The surface this binder covers on 2-amino-4-hydroxy-6-hydroxymethyldihydropteridine pyrophosphokinase, a folate pathway enzyme from Gammaproteobacteria, combines a helix bearing acidic residues and leucines with neighbouring strands rich in aromatic side chains.

The target sequence is: MASHSNTKRSIAYIGLGSNLQQPVEQIERALLALDQLPNSYLLSYSSLYRSAPMGPQDQPPFINAVAKLTTQFTPLELLDQLQAIENQQGRIREQRWGARTLDLDLLLYDHTIMQTDRLTLPHYGIKDRDFVLKPLAEISPEMSLPDGSLIKDLLKHCPQYDLVTLKYDKNYHWHF

The 64-residue helical minibinder starts as: MSAREIRKAIKILKELYEIVEKEYKEFLSSGGSADEEERFKYKRELFRLEIIIRLLESELKRMQ

Backbone model:
Amino acid sequence: MASHSNTKRSIAYIGLGSNLQQPVEQIERALLALDQLPNSYLLSYSSLYRSAPMGPQDQPPFINAVAKLTTQFTPLELLDQLQAIENQQGRIREQRWGARTLDLDLLLYDHTIMQTDRLTLPHYGIKDRDFVLKPLAEISPEMSLPDGSLIKDLLKHCPQYDLVTLKYDKNYHWHF
Amino acid sequence: MSAREIRKAIKILKELYEIVEKEYKEFLSSGGSADEEERFKYKRELFRLEIIIRLLESELKRMQ
Repeated sequence: MASHSNTKRSIAYIGLGSNLQQPVEQIERALLALDQLPNSYLLSYSSLYRSAPMGPQDQPPFINAVAKLTTQFTPLELLDQLQAIENQQGRIREQRWGARTLDLDLLLYDHTIMQTDRLTLPHYGIKDRDFVLKPLAEISPEMSLPDGSLIKDLLKHCPQYDLVTLKYDKNYHWHF
Repeated sequence: MSAREIRKAIKILKELYEIVEKEYKEFLSSGGSADEEERFKYKRELFRLEIIIRLLESELKRMQ
């Protein structure tokens, strides 16, 4: 028998958001980065959606998506990896603004419930954001949160952010 | 890369995508859908090609 056990793979859901100039490209590069993480690979991802900003309304609209990932990283290790992607991708494409335009949120990790200084699972905003719930329902339509709430039911009653689905066609264009 | 080189790369990658997609369809038709690991290999290849093509198309558009 080997001196170490096989590392189990977990299922994680990652929220992606960007409102930088060319935010679709930001999301696409982030999806590729997620698939290239060590000990991980991308199982699926949602359509891209345009949404209104949650905060100040004088910023550009967001492009959002959700990705489903298999991983051997623990929740905190995966969080570190997500933060590394945010830092590298945002800094490379910006001219020293200090602000990042790519947000990667760990939404769910198996059925784990945790609350620490660094990480809350399920993500604290998941029930209140149609730009998270709609993409989640798209890629995992029968999903429920660890508390038993069905994503499709949560989506019916959550706040709305003017969500519009972008369409991808065989001519390799995203459009409304 | 030049616009000519980008267009050539896009053409090659689109042809490869069609080949992989056909192989995946044949794999599924032959009862291979039960082989979860091999199914994911096909999905990852198709995903990577799709994203790379789209990024190259965006770059080409910015050059024109």

The binder's second helix makes most of the contacts. It lies along the target helix carrying Glu25, Glu28, Leu31, Leu32 and Asp35, and reaches the target's strands at Tyr41, Tyr45, Tyr168 and Tyr172. All structures and outcomes here are computed rather than measured, with each replacement judged by how a model rates the predicted interface. Every round starts from the best design so far and is compared with it.

Round 1 makes the replacements R44E and E50Q, and predicted affinity is lower. Originally, the binder's Arg44 forms a salt bridge with target Asp35 and a hydrogen bond to its backbone, while binder Glu50 rests against target Tyr168. The variant cannot be placed reliably on the target. A glutamate facing Asp35 would plausibly be repelled, but the two replacements are not tested separately, and neither is kept.

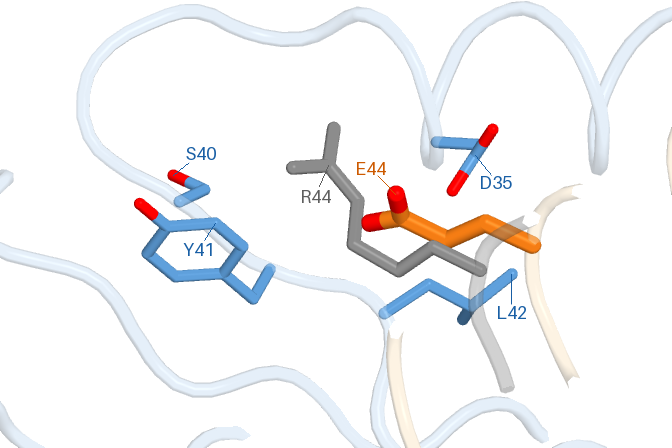
R44E, with the old side chain in gray, the new one in orange, and target residues including Asp35, Tyr41 and Leu42 in blue. Throughout, dashed lines are the polar contacts of just the one model drawn; the text follows the consensus of the predictions, so the two can differ.

Round 2 tries E50F, which is predicted to improve binding. Where the glutamate touched only target Tyr168, the phenylalanine lies against both Tyr168 and Tyr172. An aromatic ring probably suits these tyrosines better than a carboxylate, which is costly to withdraw from water. E50F is carried forward.

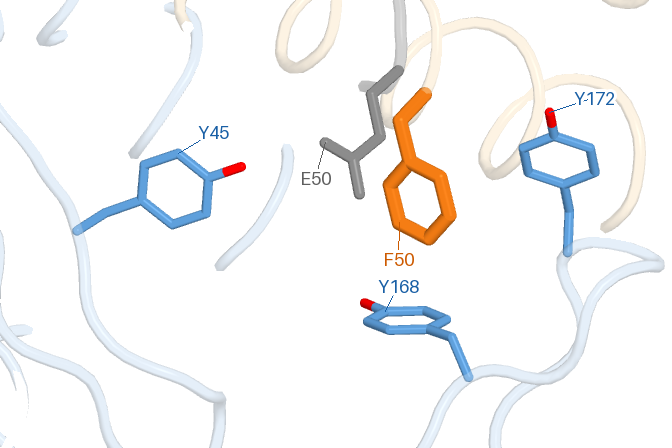
E50F beside the target's Tyr45, Tyr168 and Tyr172.

In round 3, R48K and R54K together rank far lower. Binder Arg48 had formed a salt bridge with target Asp35, and binder Arg54 had paired with target Glu28 while leaning on Tyr168 and Tyr172. No dependable binding arrangement emerges for the lysine variant. Since charge is preserved, arginine's reach or its flat guanidinium group seems to matter at one or both positions.

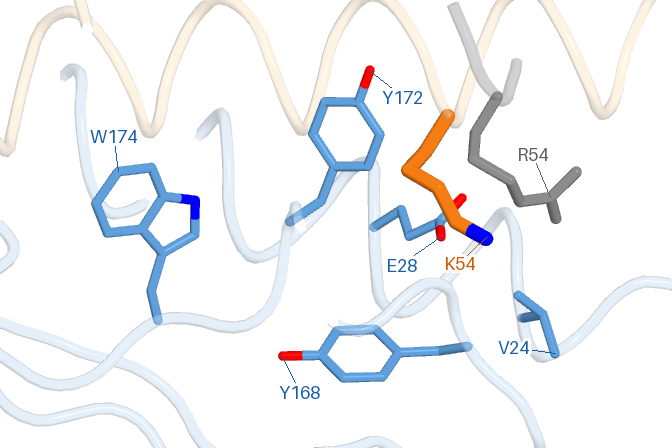
R54K among target residues including Glu28, Tyr168 and Tyr172.

Round 4 introduces F50T and is predicted to impair binding. Threonine gives up the ring's contacts with target Tyr168 and Tyr172 and only grazes Tyr45. The binder's Arg54 also loses touch with Tyr172. A short, polar side chain appears unable to span the space that phenylalanine fills, and Phe50 stays.

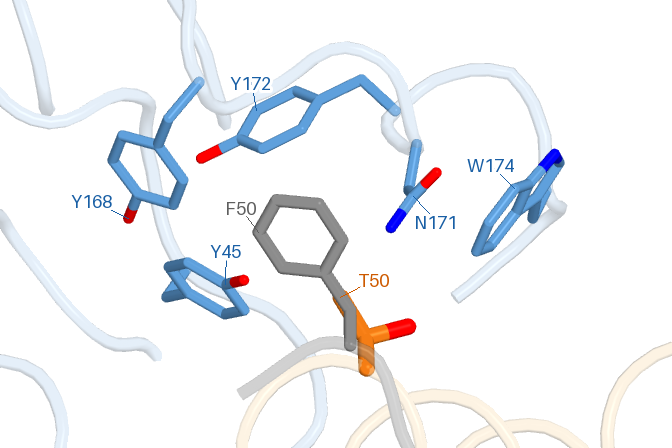
F50T with the target's Tyr45, Tyr168, Tyr172 and Trp174.

With F47Y in round 5, the design ranks lower. The binder's Phe47 nestles among target Leu31, Leu32, Asp35, Leu42 and Tyr45, whereas tyrosine retains only Tyr45. Binder Arg44 also loses its hydrogen bond to the Asp35 backbone, although binder Phe40 gains contact with target Ser44. The likely difficulty is the added hydroxyl, which needs room and a polar partner in a largely nonpolar pocket.

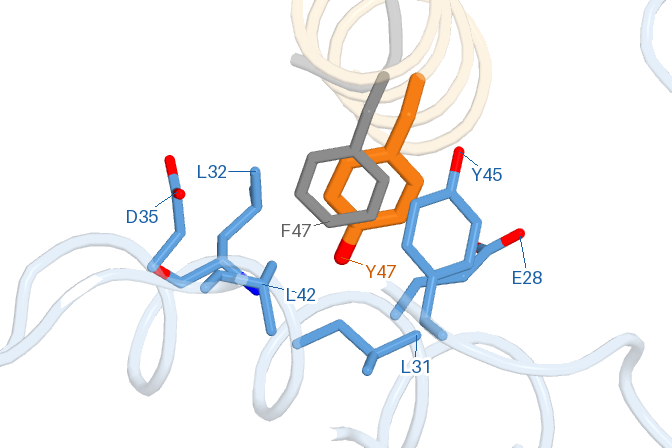
F47Y amid target residues including Leu31, Leu32, Leu42 and Tyr45.

Round 6 combines R44K with F50G, and the pair is predicted to be harmful. Lysine keeps the salt bridge to target Asp35 but not the hydrogen bond to its backbone. Glycine makes a backbone hydrogen bond to target Tyr168, yet has no side chain to lay against Tyr168 and Tyr172. Either loss could contribute, and this round alone cannot distinguish them.

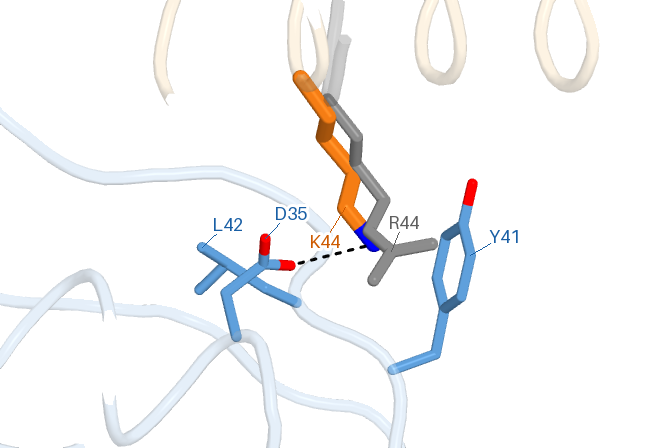
R44K next to the target's Asp35, Tyr41 and Leu42.

Round 7 tests R48W, and predicted affinity falls. Tryptophan touches target Leu32, Asp35 and Gln36, and exchanges the arginine's salt bridge with Asp35 for a hydrogen bond. Meanwhile, binder Phe47 loses contact with Leu32 and Asp35, and binder Arg44 loses its hydrogen bond to the Asp35 backbone. The bulky indole may be making its own contacts at its neighbours' expense.

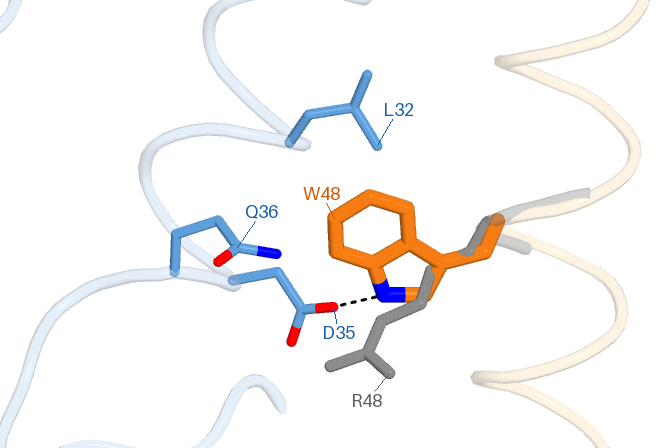
R48W alongside the target's Leu32, Asp35 and Gln36.

Y17I, on the binder's first helix, ranks lower in round 8. The tyrosine only brushes target Tyr172, and the isoleucine has no consistent contact with the target. Elsewhere, binder Phe47 parts from target Leu32, and binder Ser58 from target Glu25. The direct contacts explain little, though the replacement might alter how the binder's helices sit together.

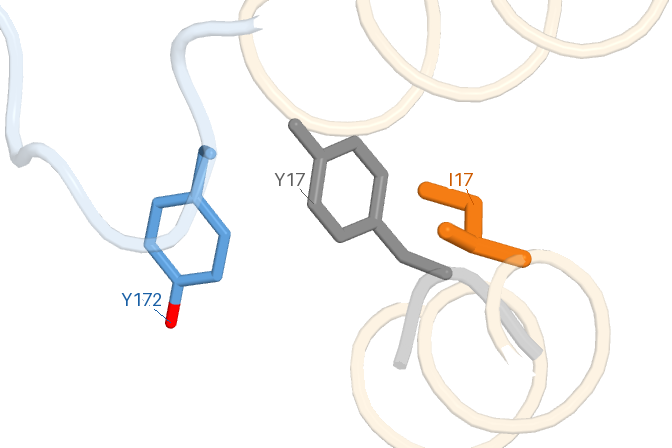
Y17I with the target's Tyr172.

Round 9 pairs I51Y with I53M, and predicted affinity is much lower. Beforehand, binder Ile51 sits against target Glu28 and Leu32, and binder Ile53 against target Tyr172. The variant's placement is too uncertain to read contacts from. Tyrosine may be too bulky for position 51, but the methionine could also be responsible.

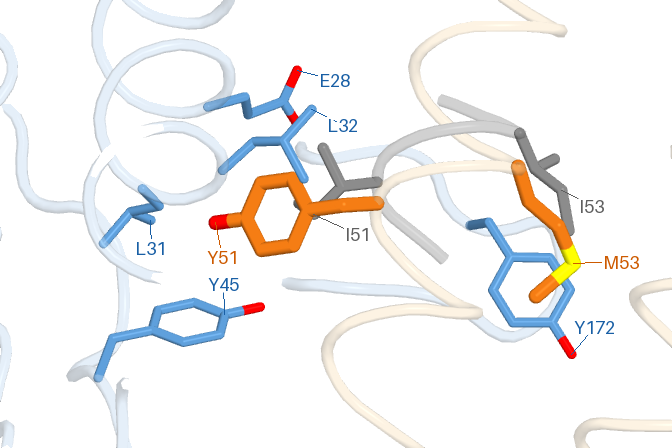
I51Y and I53M with target residues including Glu28, Leu32, Tyr45 and Tyr172.

Round 10 pairs F40L with I51M, and predicted affinity is much higher. Binder Phe40 had touched target Leu43, while the leucine meets target Tyr41 and hydrogen bonds to it through its own backbone. Binder Met51 keeps the isoleucine's contacts with target Glu28 and Leu32 and extends to Tyr45. Binder Arg44 now also rests against target Asp35, and the salt bridge to target Glu25 passes from binder Arg62 to Arg54.

A flexible methionine and a smaller residue at position 40 may let the helix settle more snugly, though neither can be credited alone. Both join E50F in the best design so far.

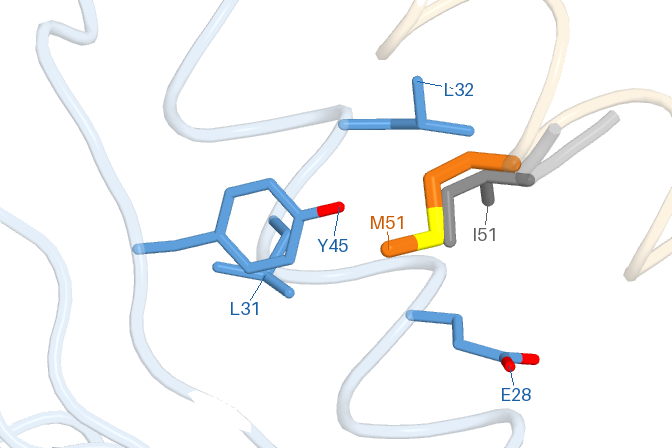
I51M among the target's Glu28, Leu31, Leu32 and Tyr45.

Round 11 makes R44K by itself, which is predicted to be harmless but brings no gain. Lysine preserves the salt bridge with target Asp35 and the contact with Tyr41, and it hydrogen bonds to the backbone of target Leu42 instead of that of Asp35. Either long, positive side chain seems to serve here. The design retains Arg44.

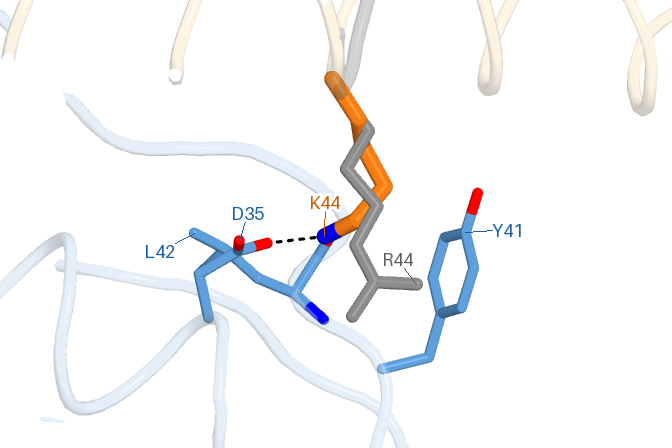
R44K with Asp35, Tyr41 and Leu42 of the target.

In round 12, R44K with R54T ranks far lower. Binder Arg54 had formed salt bridges with target Glu25 and Glu28, lain against Tyr168 and Tyr172, and hydrogen bonded to the Tyr172 backbone. Threonine manages only a hydrogen bond to Glu28 and contact with Tyr168. Because R44K alone changes little, the loss probably comes from position 54, where arginine serves acidic and aromatic neighbours at once.

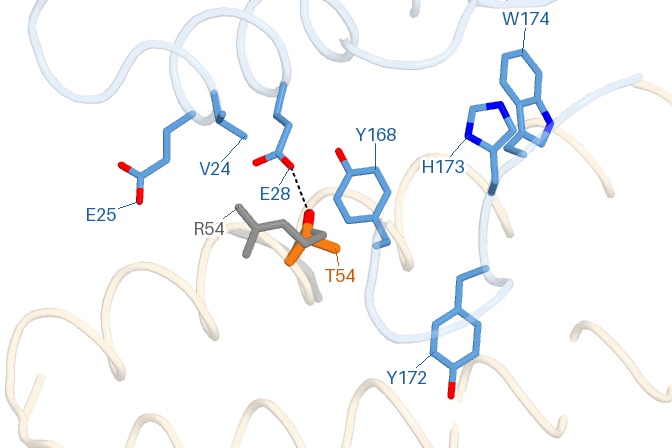
R54T near target residues including Glu25, Glu28, Tyr168 and Tyr172.

Round 13 combines R44K with R54I and is predicted to impair binding severely. This variant yields no trustworthy arrangement of the complex, so its contacts are unknown. Isoleucine offers nonpolar surface but cannot reproduce the salt bridges from binder Arg54 to target Glu25 and Glu28. Together with the lysine and threonine variants, this suggests that position 54 needs arginine's shape as well as its charge.

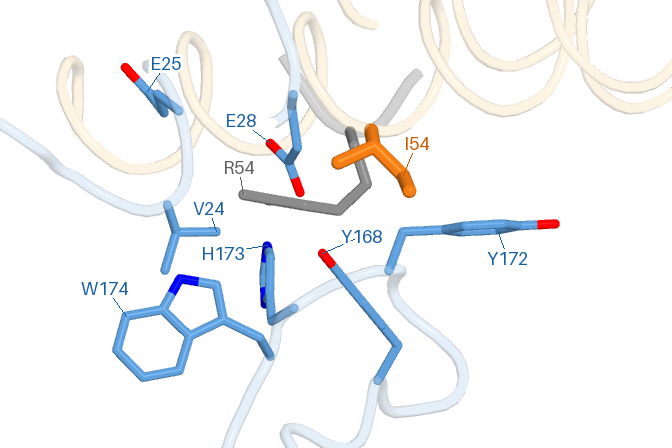
R54I with the target's Glu25, Glu28, Tyr168, Tyr172 and their neighbours.

Round 14 applies R44K and F50G to the design that now carries Leu40 and Met51, and predicted affinity drops sharply. The lysine still pairs with target Asp35, but the glycine scarcely reaches target Tyr168 and leaves Tyr172 altogether. Binder Arg54 also loses its salt bridge to target Glu25. Given round 11, the missing ring is the likelier cause.

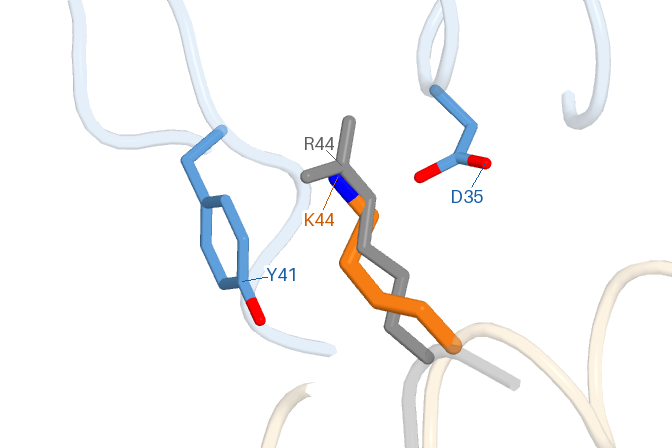
R44K beside the target's Asp35 and Tyr41.

E18K, in round 15, leaves predicted affinity about the same. Neither glutamate nor lysine at this position on the binder's first helix keeps up any contact with the target, which is presumably why even a charge reversal makes so little difference. The replacement is not carried forward.

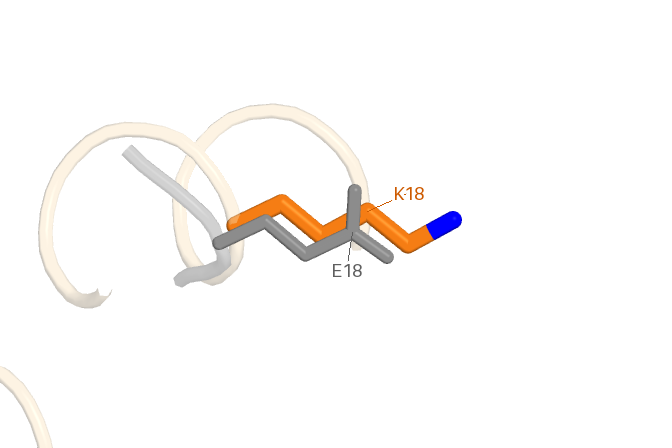
E18K on the binder, with no target residue near enough to be drawn.

Round 16 tries K14W, which is predicted to be very harmful. The binder's Lys14 lies against target Tyr172, whereas tryptophan contacts target Tyr168 and Lys170. New interactions appear, including a salt bridge from binder Glu18 to Lys170 and a hydrogen bond from binder Glu57 to Tyr168. However, the binder's Phe50 and Ile53 both lose Tyr172. The additions apparently cannot make up for disturbing the cluster around that tyrosine.

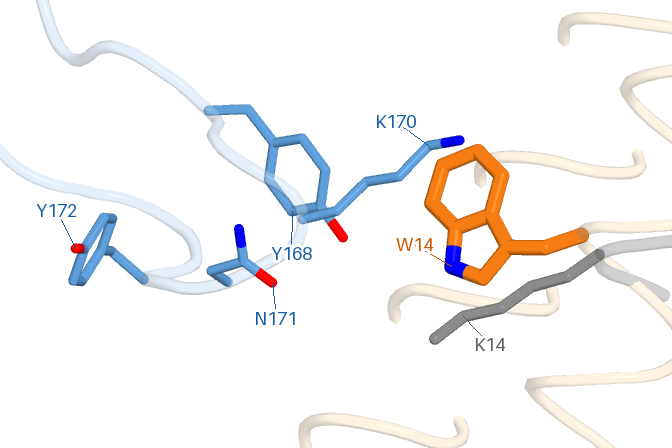
K14W by the target's Tyr168, Lys170, Asn171 and Tyr172.

Round 17 makes F50G alone, and the design ranks far lower. The contacts with target Tyr168 and Tyr172 vanish at this position, and binder Arg54 again loses its salt bridge to target Glu25. Removing the ring is therefore enough for a large predicted loss without R44K, which supports the reading of round 14.

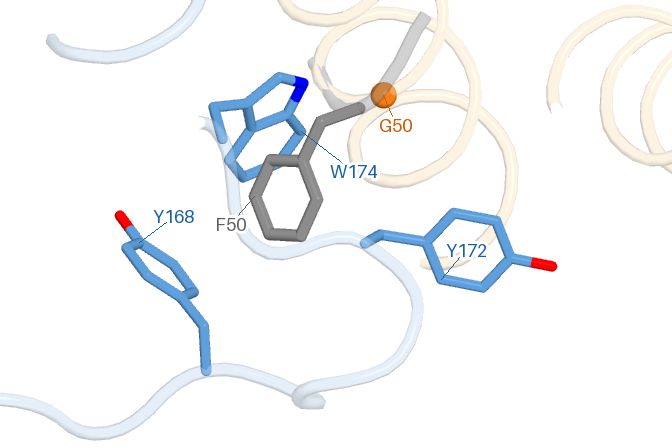
F50G with the target's Tyr168, Tyr172 and Trp174.

The best design overall is the one from round 10, carrying F40L, E50F and I51M. Its predicted affinity is far higher than that of the starting design, and its interface is modelled with confidence.

Its sequence is: MSAREIRKAIKILKELYEIVEKEYKEFLSSGGSADEEERLKYKRELFRLFMIIRLLESELKRMQ

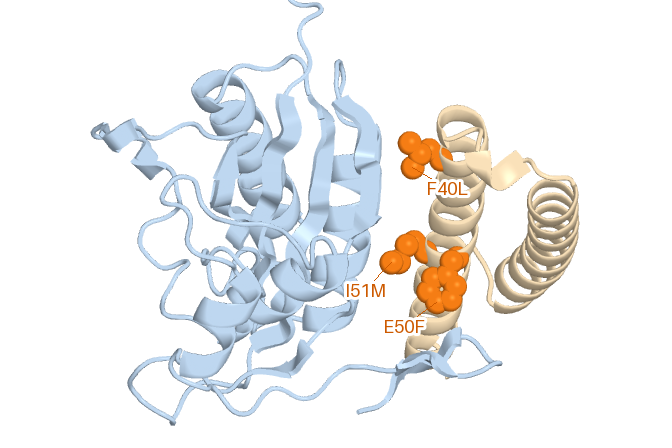
The whole final complex, with the target in pale blue, the binder in pale orange, and the side chains introduced by F40L, E50F and I51M as orange spheres.

Against this target, the predictions favor a binder helix with a nonpolar centre flanked by positive charges. In the centre, binder position 47 prefers phenylalanine for the pocket lined by the target's leucines and Tyr45, and position 50 prefers an aromatic ring against target Tyr168 and Tyr172. The binder's Met51 and Leu40 are favored as a pair, while its Lys14 and Ile53 complete the cluster around target Tyr172.

On the flanks, the predictions favor arginine at binder position 54, where it reaches target Glu25, Glu28 and the nearby tyrosines. Target Asp35 is best met by positive side chains, with arginine or lysine at binder position 44 and arginine at 48. The changes to avoid in the binder are small or acidic residues at 50, a hydroxyl on the ring at 47, shorter side chains at 54, isoleucine in place of Tyr17, and tryptophan at 14 or 48, where new contacts come with the loss of established ones.